Q: What is the target, and where does the binder sit?

A: It is a SmpA / OmlA family protein from Flavobacteriaceae. The binder, a nanobody, sits mainly against its beta strands, on a mix of aromatic and charged side chains.

Q: The target sequence is: MKFRILTLILIILTSCINETKFDSEVWNKKGVDWQVTDFREKMVADLIKSDTLIGLNKIELFELIGKPGREFDNKLEYLVREKYEWNVDPEYIKYLWVDLDKNGIVTNCYLEKTR

The starting nanobody is: QVQLAETGGGLVQPGGARTLSCAASESISNLEAIGWYRQAPGKPRELVAEIYKDGRLEYGDSLKGRFTISRDNAANTVNLQMNNLAPEDTALYYCNALLQTENRMHSYWGQGTQVTVSS

This is the structural model for those sequences.
Amino acid sequence: MKFRILTLILIILTSCINETKFDSEVWNKKGVDWQVTDFREKMVADLIKSDTLIGLNKIELFELIGKPGREFDNKLEYLVREKYEWNVDPEYIKYLWVDLDKNGIVTNCYLEKTR
Amino acid sequence: QVQLAETGGGLVQPGGARTLSCAASESISNLEAIGWYRQAPGKPRELVAEIYKDGRLEYGDSLKGRFTISRDNAANTVNLQMNNLAPEDTALYYCNALLQTENRMHSYWGQGTQVTVSS
Repeated sequence: MKFRILTLILIILTSCINETKFDSEVWNKKGVDWQVTDFREKMVADLIKSDTLIGLNKIELFELIGKPGREFDNKLEYLVREKYEWNVDPEYIKYLWVDLDKNGIVTNCYLEKTR
Repeated sequence: QVQLAETGGGLVQPGGARTLSCAASESISNLEAIGWYRQAPGKPRELVAEIYKDGRLEYGDSLKGRFTISRDNAANTVNLQMNNLAPEDTALYYCNALLQTENRMHSYWGQGTQVTVSS
């Protein structure tokens, strides 16, 4: 492969996306001000597209992305981002929802944006 | 679509009490969860209290047992009784509800009601 092709691919990757690869350590970083930081927001699309969570049990899931904010029998909620305007009202809040089957195995995940 | 309306905010003296009410446009029995969050200036939004569909209650860690959440099915409201209020309880209090439709969770927020604790 020629260097020019590799350089073009690298430039395209760096200029085309606001996304980063999923990194469990960064995802689970403590003491983060979610109003200022976008760490989870930048990597959540990669986490979903890669199917990294699909097929995990709850133990494996919690080791990878931590404990959920809210937990239901078959659905788990993870805070991804709180983005605020000039006043304290949020511009939006993003949650990752993780669906479990009856055996506690991850079958799906999706992003929910709300205000 | 769930619309939430908070009432009951205002100015309170230290040591005082206040009840907030959240009226929902959807029957509360249909919601997966409904509850109260608060946001003080310069701080992240935090859980105050929540009622789950199965009746489970959850309270924020910082409340020291001073707050009680309850539902009024006849009025279709969720109420937050706040006792022994202190300046650190000054915040905008929001109602939040979760509704599941077509196997997806949807989150809804009220516009909030201000509680101000001052001498």

How should I read the comparisons?

A: Every structure and binding effect here is computed from a predicted interface, not measured. Numbering runs sequentially along each chain, without an antibody scheme. Substituted residues always belong to the binder, and their contact partners to the target.

Q: The first mutant combines Lys53Ser in CDR2 with Asn103Ser and Ser107Asn in CDR3. What happens?

A: Lys53 has no lasting partner, Asn103 hydrogen-bonds to Lys75, and Ser107 lies against Thr114 with a backbone bond. The modelled interface improves greatly, and all three substitutions carry forward. Ser53 stays free, and Ser103 keeps only the backbone bond to Lys75. Asn107 hydrogen-bonds to Arg70, Glu77 and Glu112, rests against Tyr95, and makes backbone bonds to Glu112 and Thr114. Its amide both donates and accepts hydrogen bonds, suiting these mixed charges, so it is the likeliest contributor, though not isolated.

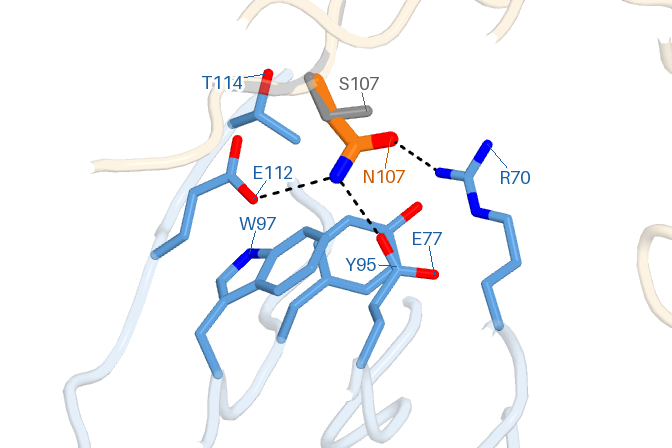
Ser107Asn beside target Arg70, Glu77, Tyr95 and Glu112, with the old side chain gray, the new orange and target residues blue. Here and below, any dashes link polar atoms that lie close in one sampled model; some don't hold up in repeat predictions, and the text doesn't count them.

Q: What about Ala33Gln, Glu50Trp and Asn107Met?

A: Ala33 in CDR1 grazes Arg70, Glu50 in CDR2 forms a salt bridge with it, and Asn107 holds its polar network. The calculation strongly disfavors this mutant, finding no reliable pose. Tryptophan and methionine probably cannot replace the polar partners around Arg70.

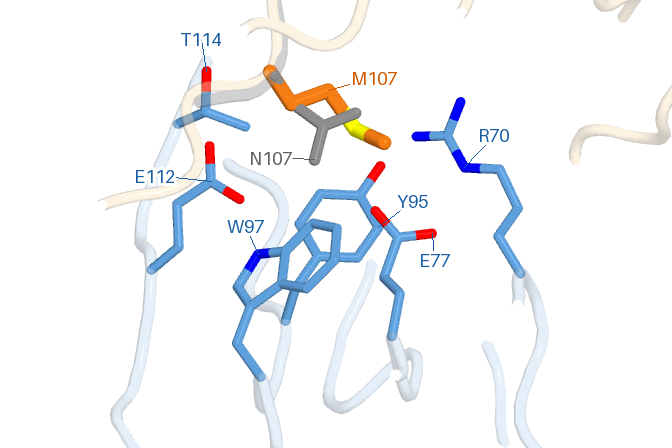
Asn107Met overlaid on the earlier pose, near target Arg70, Glu77 and Glu112.

Q: And Arg56Asn, Leu57Ile, Gln100Asn and Arg104Asp?

A: In CDR2, Arg56 bonds to the Glu71 backbone and Leu57 is free. In CDR3, Gln100 leans on Lys75 and Arg104 on Tyr110. Predicted binding weakens sharply, and the nanobody docks differently. Positions 56 and 57 lack partners, Asn100 bonds to Lys113, and Asp104 brushes Leu111, Glu112 and Lys113. Losing arginine against the Tyr110 ring may help unseat the loop.

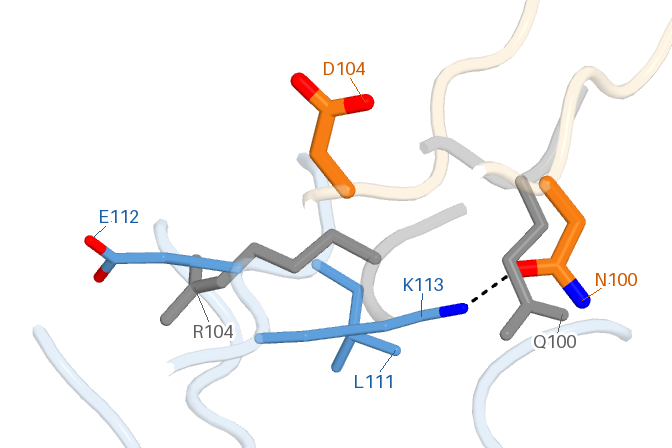
Arg104Asp and Gln100Asn near target Leu111, Glu112 and Lys113, with the old binder overlaid on the new pose.

Q: How do Arg56Gln, Leu98Ile and Ser103Leu fare?

A: Arg56 and Ser103 bond to Glu71 and Lys75, while Leu98 in CDR3 nestles against Arg70, Phe72 and Trp97. The mutant is expected to be a much weaker binder, with no dependable placement. Isoleucine branches nearer the backbone and may fit that patch poorly, but the other substitutions could also be responsible.

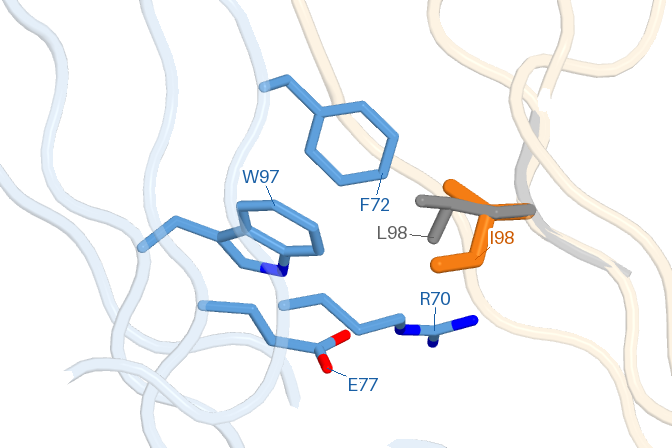
Leu98Ile overlaid on the earlier pose, near target Arg70, Phe72 and Trp97.

Q: Next are Glu32Gly, Ser103Ile and Met105Lys.

A: Glu32 in CDR1 skims Phe72, and Ser103 bonds to Lys75. Met105 in CDR3 lies against Phe72, Lys75 and Trp97, with a backbone bond to Tyr110. The modelled interface deteriorates severely, leaving the pose uncertain. Lysine plausibly puts an unwelcome charge in a largely nonpolar spot beside the target's Lys75.

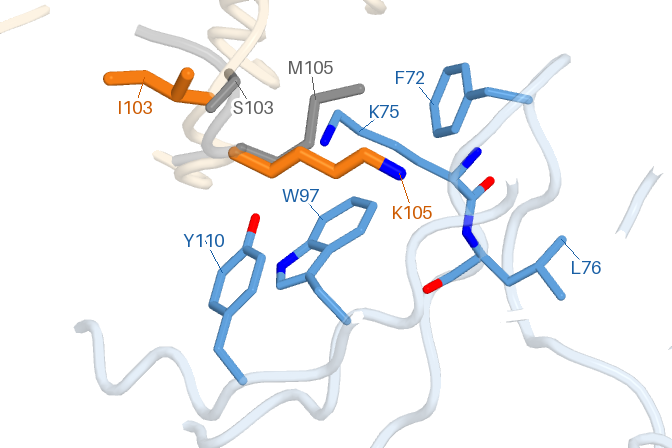
Met105Lys and Ser103Ile overlaid on the earlier pose, near target Phe72, Lys75 and Trp97.

Q: What of Arg56Lys, Leu57Ile, Gln100Asn and Thr101Ile?

A: Arg56 reaches Glu71 and Gln100 rests on Lys75, while Leu57 and Thr101 have no regular partners. Predicted binding is essentially unchanged, so the best design so far stands. The Glu71 bond disappears, Asn100 only grazes Lys75, and both isoleucines stay free. Those contacts seem dispensable, which points toward Arg104Asp or Arg56Asn as the cause of the earlier shift in pose.

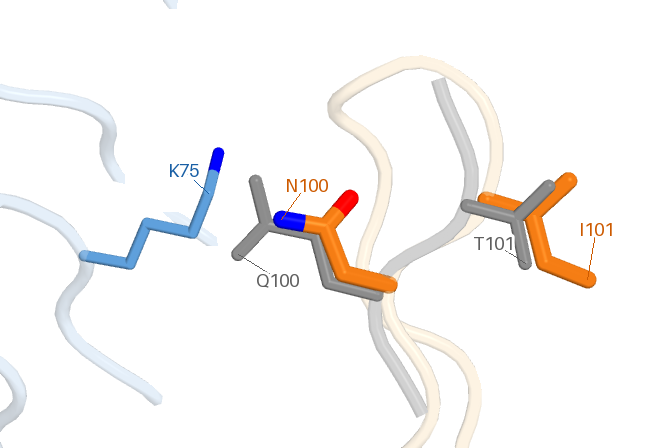
Gln100Asn and Thr101Ile near target Lys75.

Q: And Tyr52Gln, Thr101Leu, Glu102Arg and Ser103Gly?

A: Tyr52 in CDR2 touches Arg70 and Phe72, Thr101 and Glu102 are free, and Ser103 has its backbone bond to Lys75. The modelled interaction gets stronger, making this the best design so far, with all four substitutions kept. Gln52 touches only Phe72, Gly103 keeps the bond, and Leu101 and Arg102 find no partners. The contacts do not explain the gain, though glycine may ease the loop's turn.

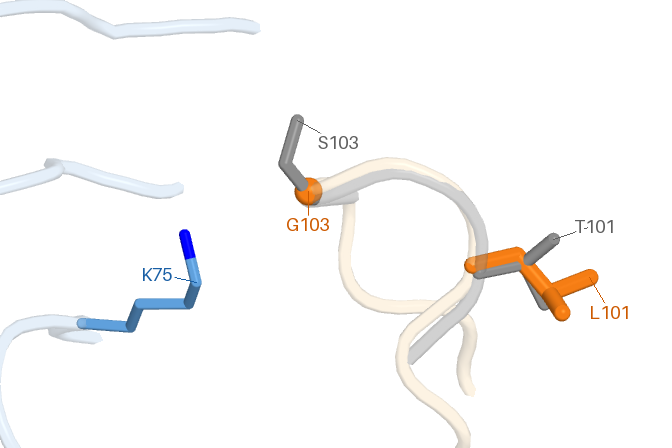
Ser103Gly and Thr101Leu near target Lys75.

Q: From there, what do Asn96Tyr, Leu98Met and Arg104Tyr do?

A: Asn96 in CDR3 hydrogen-bonds to Arg70, Leu98 sits against Phe72 and Trp97, and Arg104 against Tyr110. This combination is predicted to weaken binding greatly, and no trustworthy pose emerges. A ring at 96 may crowd Arg70, although three contacts are disturbed together.

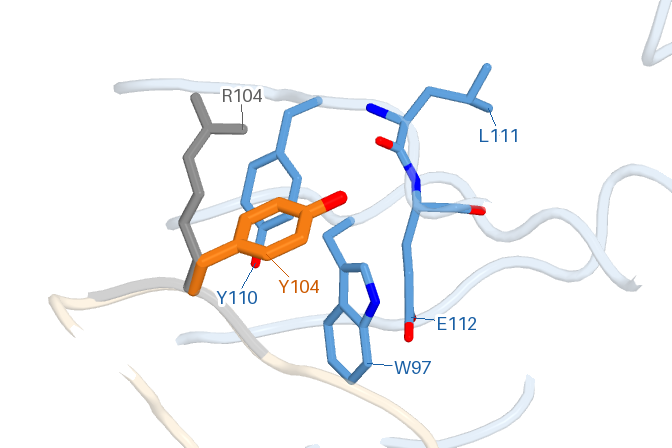
Arg104Tyr overlaid on the earlier pose, near target Trp97 and Tyr110.

Q: How about Ala33Lys, Glu50Thr and Met105Phe?

A: Ala33 now touches Phe72, Glu50 pairs with Arg70, and Met105 covers Phe72, Lys75 and Trp97. The mutant is heavily disfavored by the calculation and has no settled placement. Removing an acid while adding a lysine nearby probably makes the binder less hospitable to Arg70.

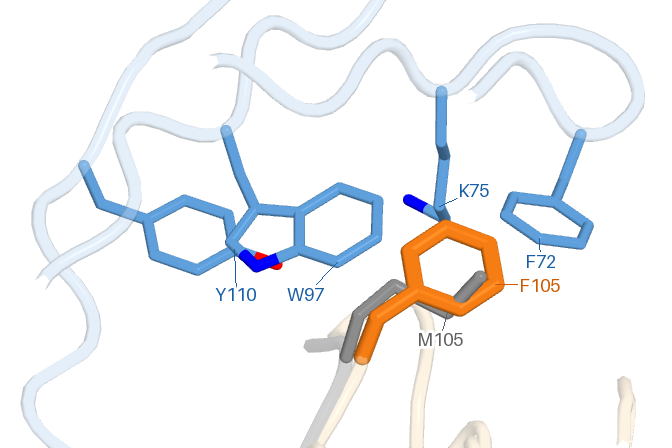
Met105Phe overlaid on the earlier pose, near target Phe72, Lys75 and Trp97.

Q: What comes of Ile34Met, Leu57Met, Gly103Pro and Arg104Ser?

A: Ile34 in CDR1 and Leu57 make no lasting contact, Gly103 bonds to Lys75, and Arg104 lies on Tyr110. The modelled interaction gets much weaker. Yet Pro103 and Ser104 keep those partners and the methionines stay free, so the contacts reveal little. Proline may strain the loop, or serine may cover less of the ring.

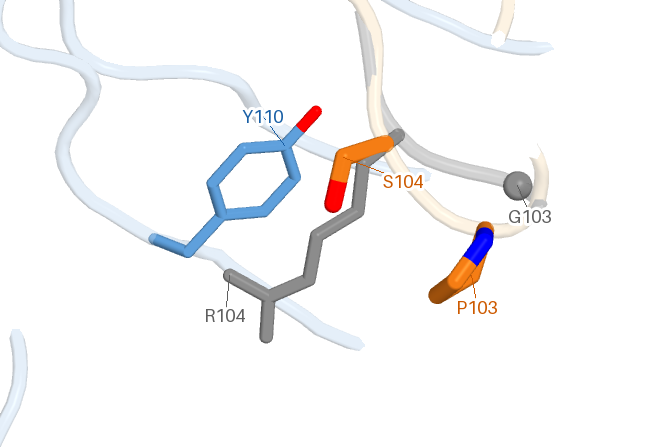
Gly103Pro and Arg104Ser near target Tyr110.

Q: Consider Leu98Phe, Gln100Asn, Arg104His and Asn107Phe.

A: The old residues touch Phe72 and Trp97, Lys75, Tyr110, and the charged cluster around Arg70, respectively. A far weaker binder is expected, with its pose unresolved. Phenylalanine cannot make Asn107's side-chain hydrogen bonds, and the added rings may be too bulky.

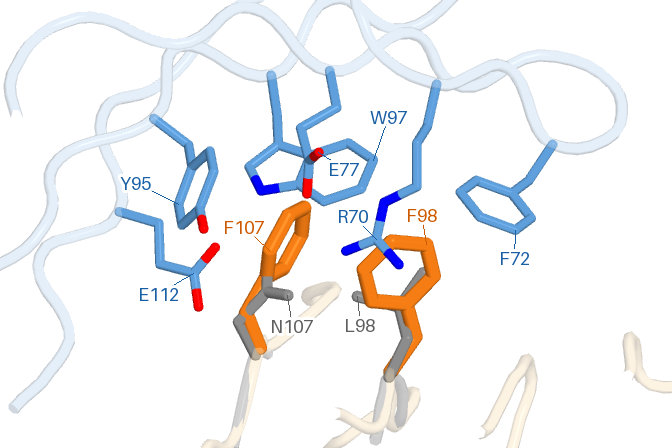
Asn107Phe and Leu98Phe overlaid on the earlier pose, near target Arg70, Phe72, Glu77 and Trp97.

Q: And Glu32Asn, Asn96Asp, Gly103Lys and Met105Phe?

A: Glu32 skims Phe72, Asn96 bonds to Arg70, Gly103 to Lys75, and Met105 fills the patch by Trp97. The modelled interface deteriorates markedly. Even so, Asn32 rests on Phe72, Asp96 forms a salt bridge with Arg70, the binder's Tyr37 also meets Arg70, and Phe105 keeps methionine's partners. Lys103 loses the Lys75 bond and only brushes Tyr110, perhaps outweighing the added contacts.

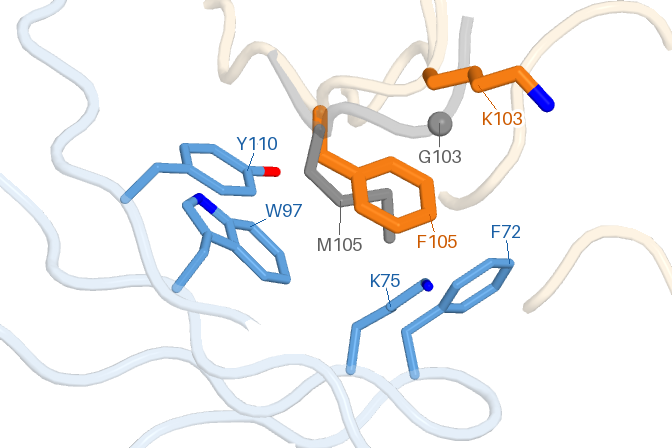
Met105Phe and Gly103Lys near target Phe72, Lys75, Trp97 and Tyr110.

Q: What about Asn96Trp, Leu98Met and Met105Glu?

A: Asn96 holds Arg70, while Leu98 and Met105 share Phe72 and Trp97. The calculation disfavors this mutant by a wide margin and cannot place it reliably. Tryptophan may crowd Arg70, and burying glutamate against aromatic rings is probably costly.

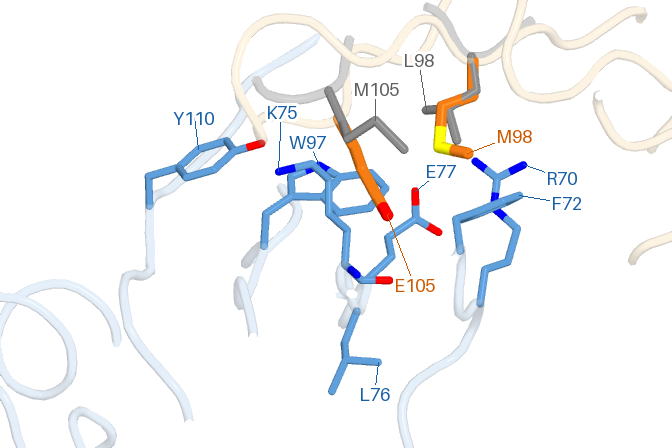
Met105Glu and Leu98Met overlaid on the earlier pose, near target Phe72, Lys75 and Trp97.

Q: How do Glu32Ile, Ser53Lys and Arg104Asp compare?

A: Glu32 grazes Phe72, Ser53 is free, and Arg104 leans on Tyr110. Together the substitutions are predicted to weaken binding. Ile32 settles against Phe72, Lys53 finds no partner, and Asp104 still touches Tyr110. A short acid likely suits an aromatic face less well than arginine's long, flat-tipped cation.

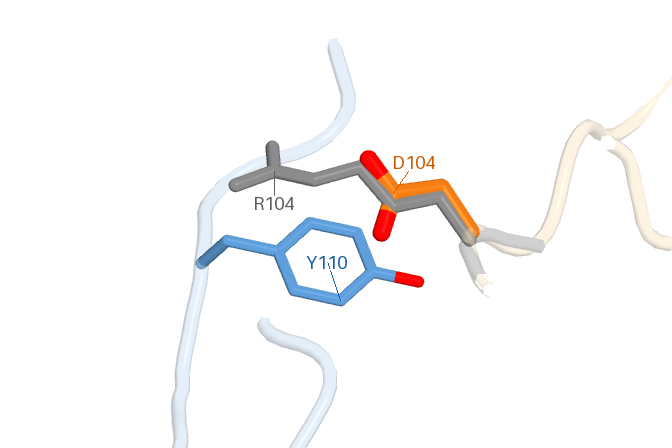
Arg104Asp beside target Tyr110.

Q: And Gln100Thr, Arg102Ser and Arg104Asp?

A: Gln100 touches Lys75, Arg102 has no partner, and Arg104 touches Tyr110. The modelled interaction gets weaker. Thr100 loses Lys75, Ser102 stays free, and Asp104 keeps Tyr110 but approaches the target's Asp99, suggesting repulsion. Gains elsewhere, including a bond from the binder's Tyr94 to the target's Asp89, do not compensate.

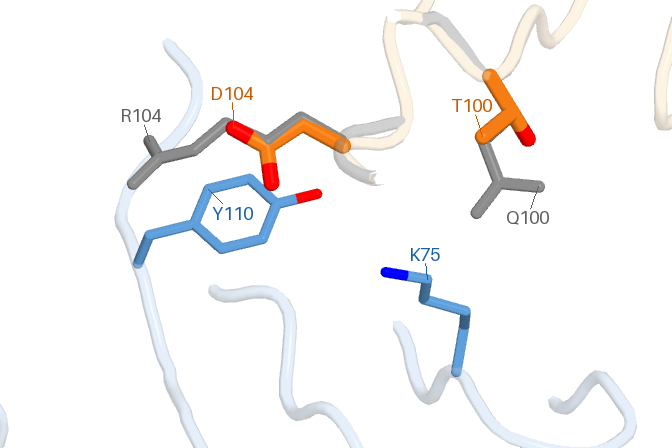
Arg104Asp and Gln100Thr near target Lys75 and Tyr110.

Q: What if Glu32Gln joins Gln100Thr, Arg102Ser and Arg104Asp?

A: Glu32 only skims Phe72 beforehand, and the others start as just described. Against the best design so far, this is expected to be a much weaker binder. Gln32 rests on Phe72, Thr100 again loses Lys75, and Asp104 keeps Tyr110, while the binder's Arg45 meets the target's Glu82. Glu32Gln appears to deepen the loss, for reasons the contacts leave unclear.

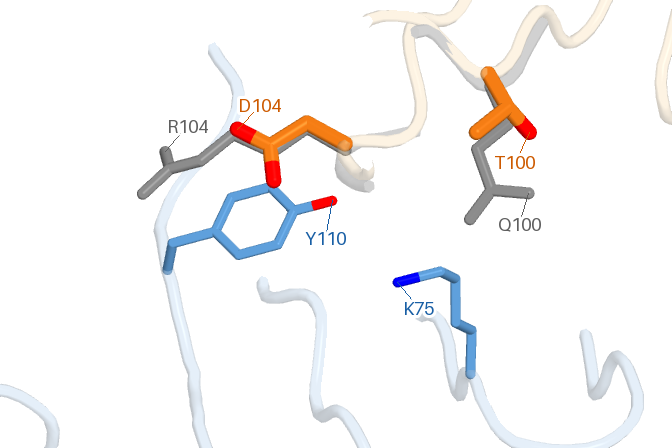
Arg104Asp and Gln100Thr beside target Lys75 and Tyr110.

Q: What do Leu98Pro, Gly103Asp, Arg104Gln and Asn107His do?

A: Leu98 touches Phe72 and Trp97, Gly103 bonds to Lys75, Arg104 lies on Tyr110, and Asn107 links Arg70, Glu77 and Glu112. The modelled interface deteriorates drastically, with no convincing pose. Proline may distort CDR3, and histidine may not reproduce asparagine's bonding geometry.

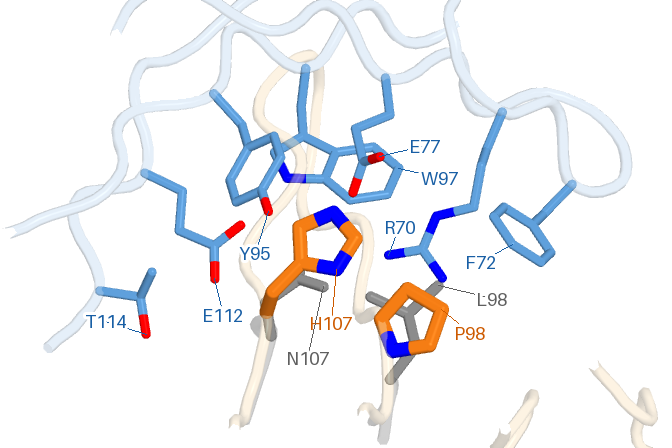
Asn107His and Leu98Pro overlaid on the earlier pose, near target Arg70, Phe72, Glu77 and Glu112.

Q: Which design comes out best overall?

A: The one carrying Tyr52Gln, Lys53Ser, Thr101Leu, Glu102Arg, Asn103Gly and Ser107Asn. Its interface is confidently modelled, and it is predicted to bind far more strongly than the start.

Its sequence is: QVQLAETGGGLVQPGGARTLSCAASESISNLEAIGWYRQAPGKPRELVAEIQSDGRLEYGDSLKGRFTISRDNAANTVNLQMNNLAPEDTALYYCNALLQLRGRMHNYWGQGTQVTVSS

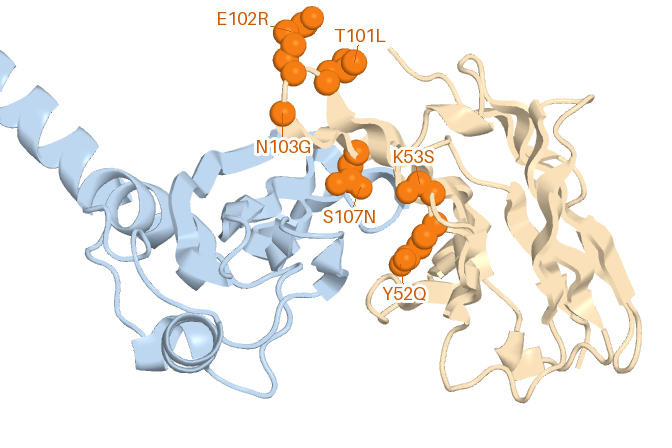
The final complex, with the target pale blue, the binder pale orange and side chains differing from the start as orange spheres.

Q: What does this target want from a binder?

A: The predictions favor polar partners for the target's Arg70: an acid at binder position 50, an amide at 96, and asparagine at 107, which also reaches Glu77 and Glu112. They favor leucine at 98 and methionine at 105 against Phe72 and Trp97, a small residue at 103 with a backbone bond to Lys75, and arginine at 104 over Tyr110. The binder's framework adds Gln39 against Tyr84, Lys43 against Gln35 and Trp109 against Ile93, while positions 56, 57 and 101 look more tolerant.

Mutants with large rings at 96 or 107, charge at 105, acid at 104 or proline in CDR3 are all disfavored. Because substitutions come in groups, these are patterns to avoid rather than individually established effects.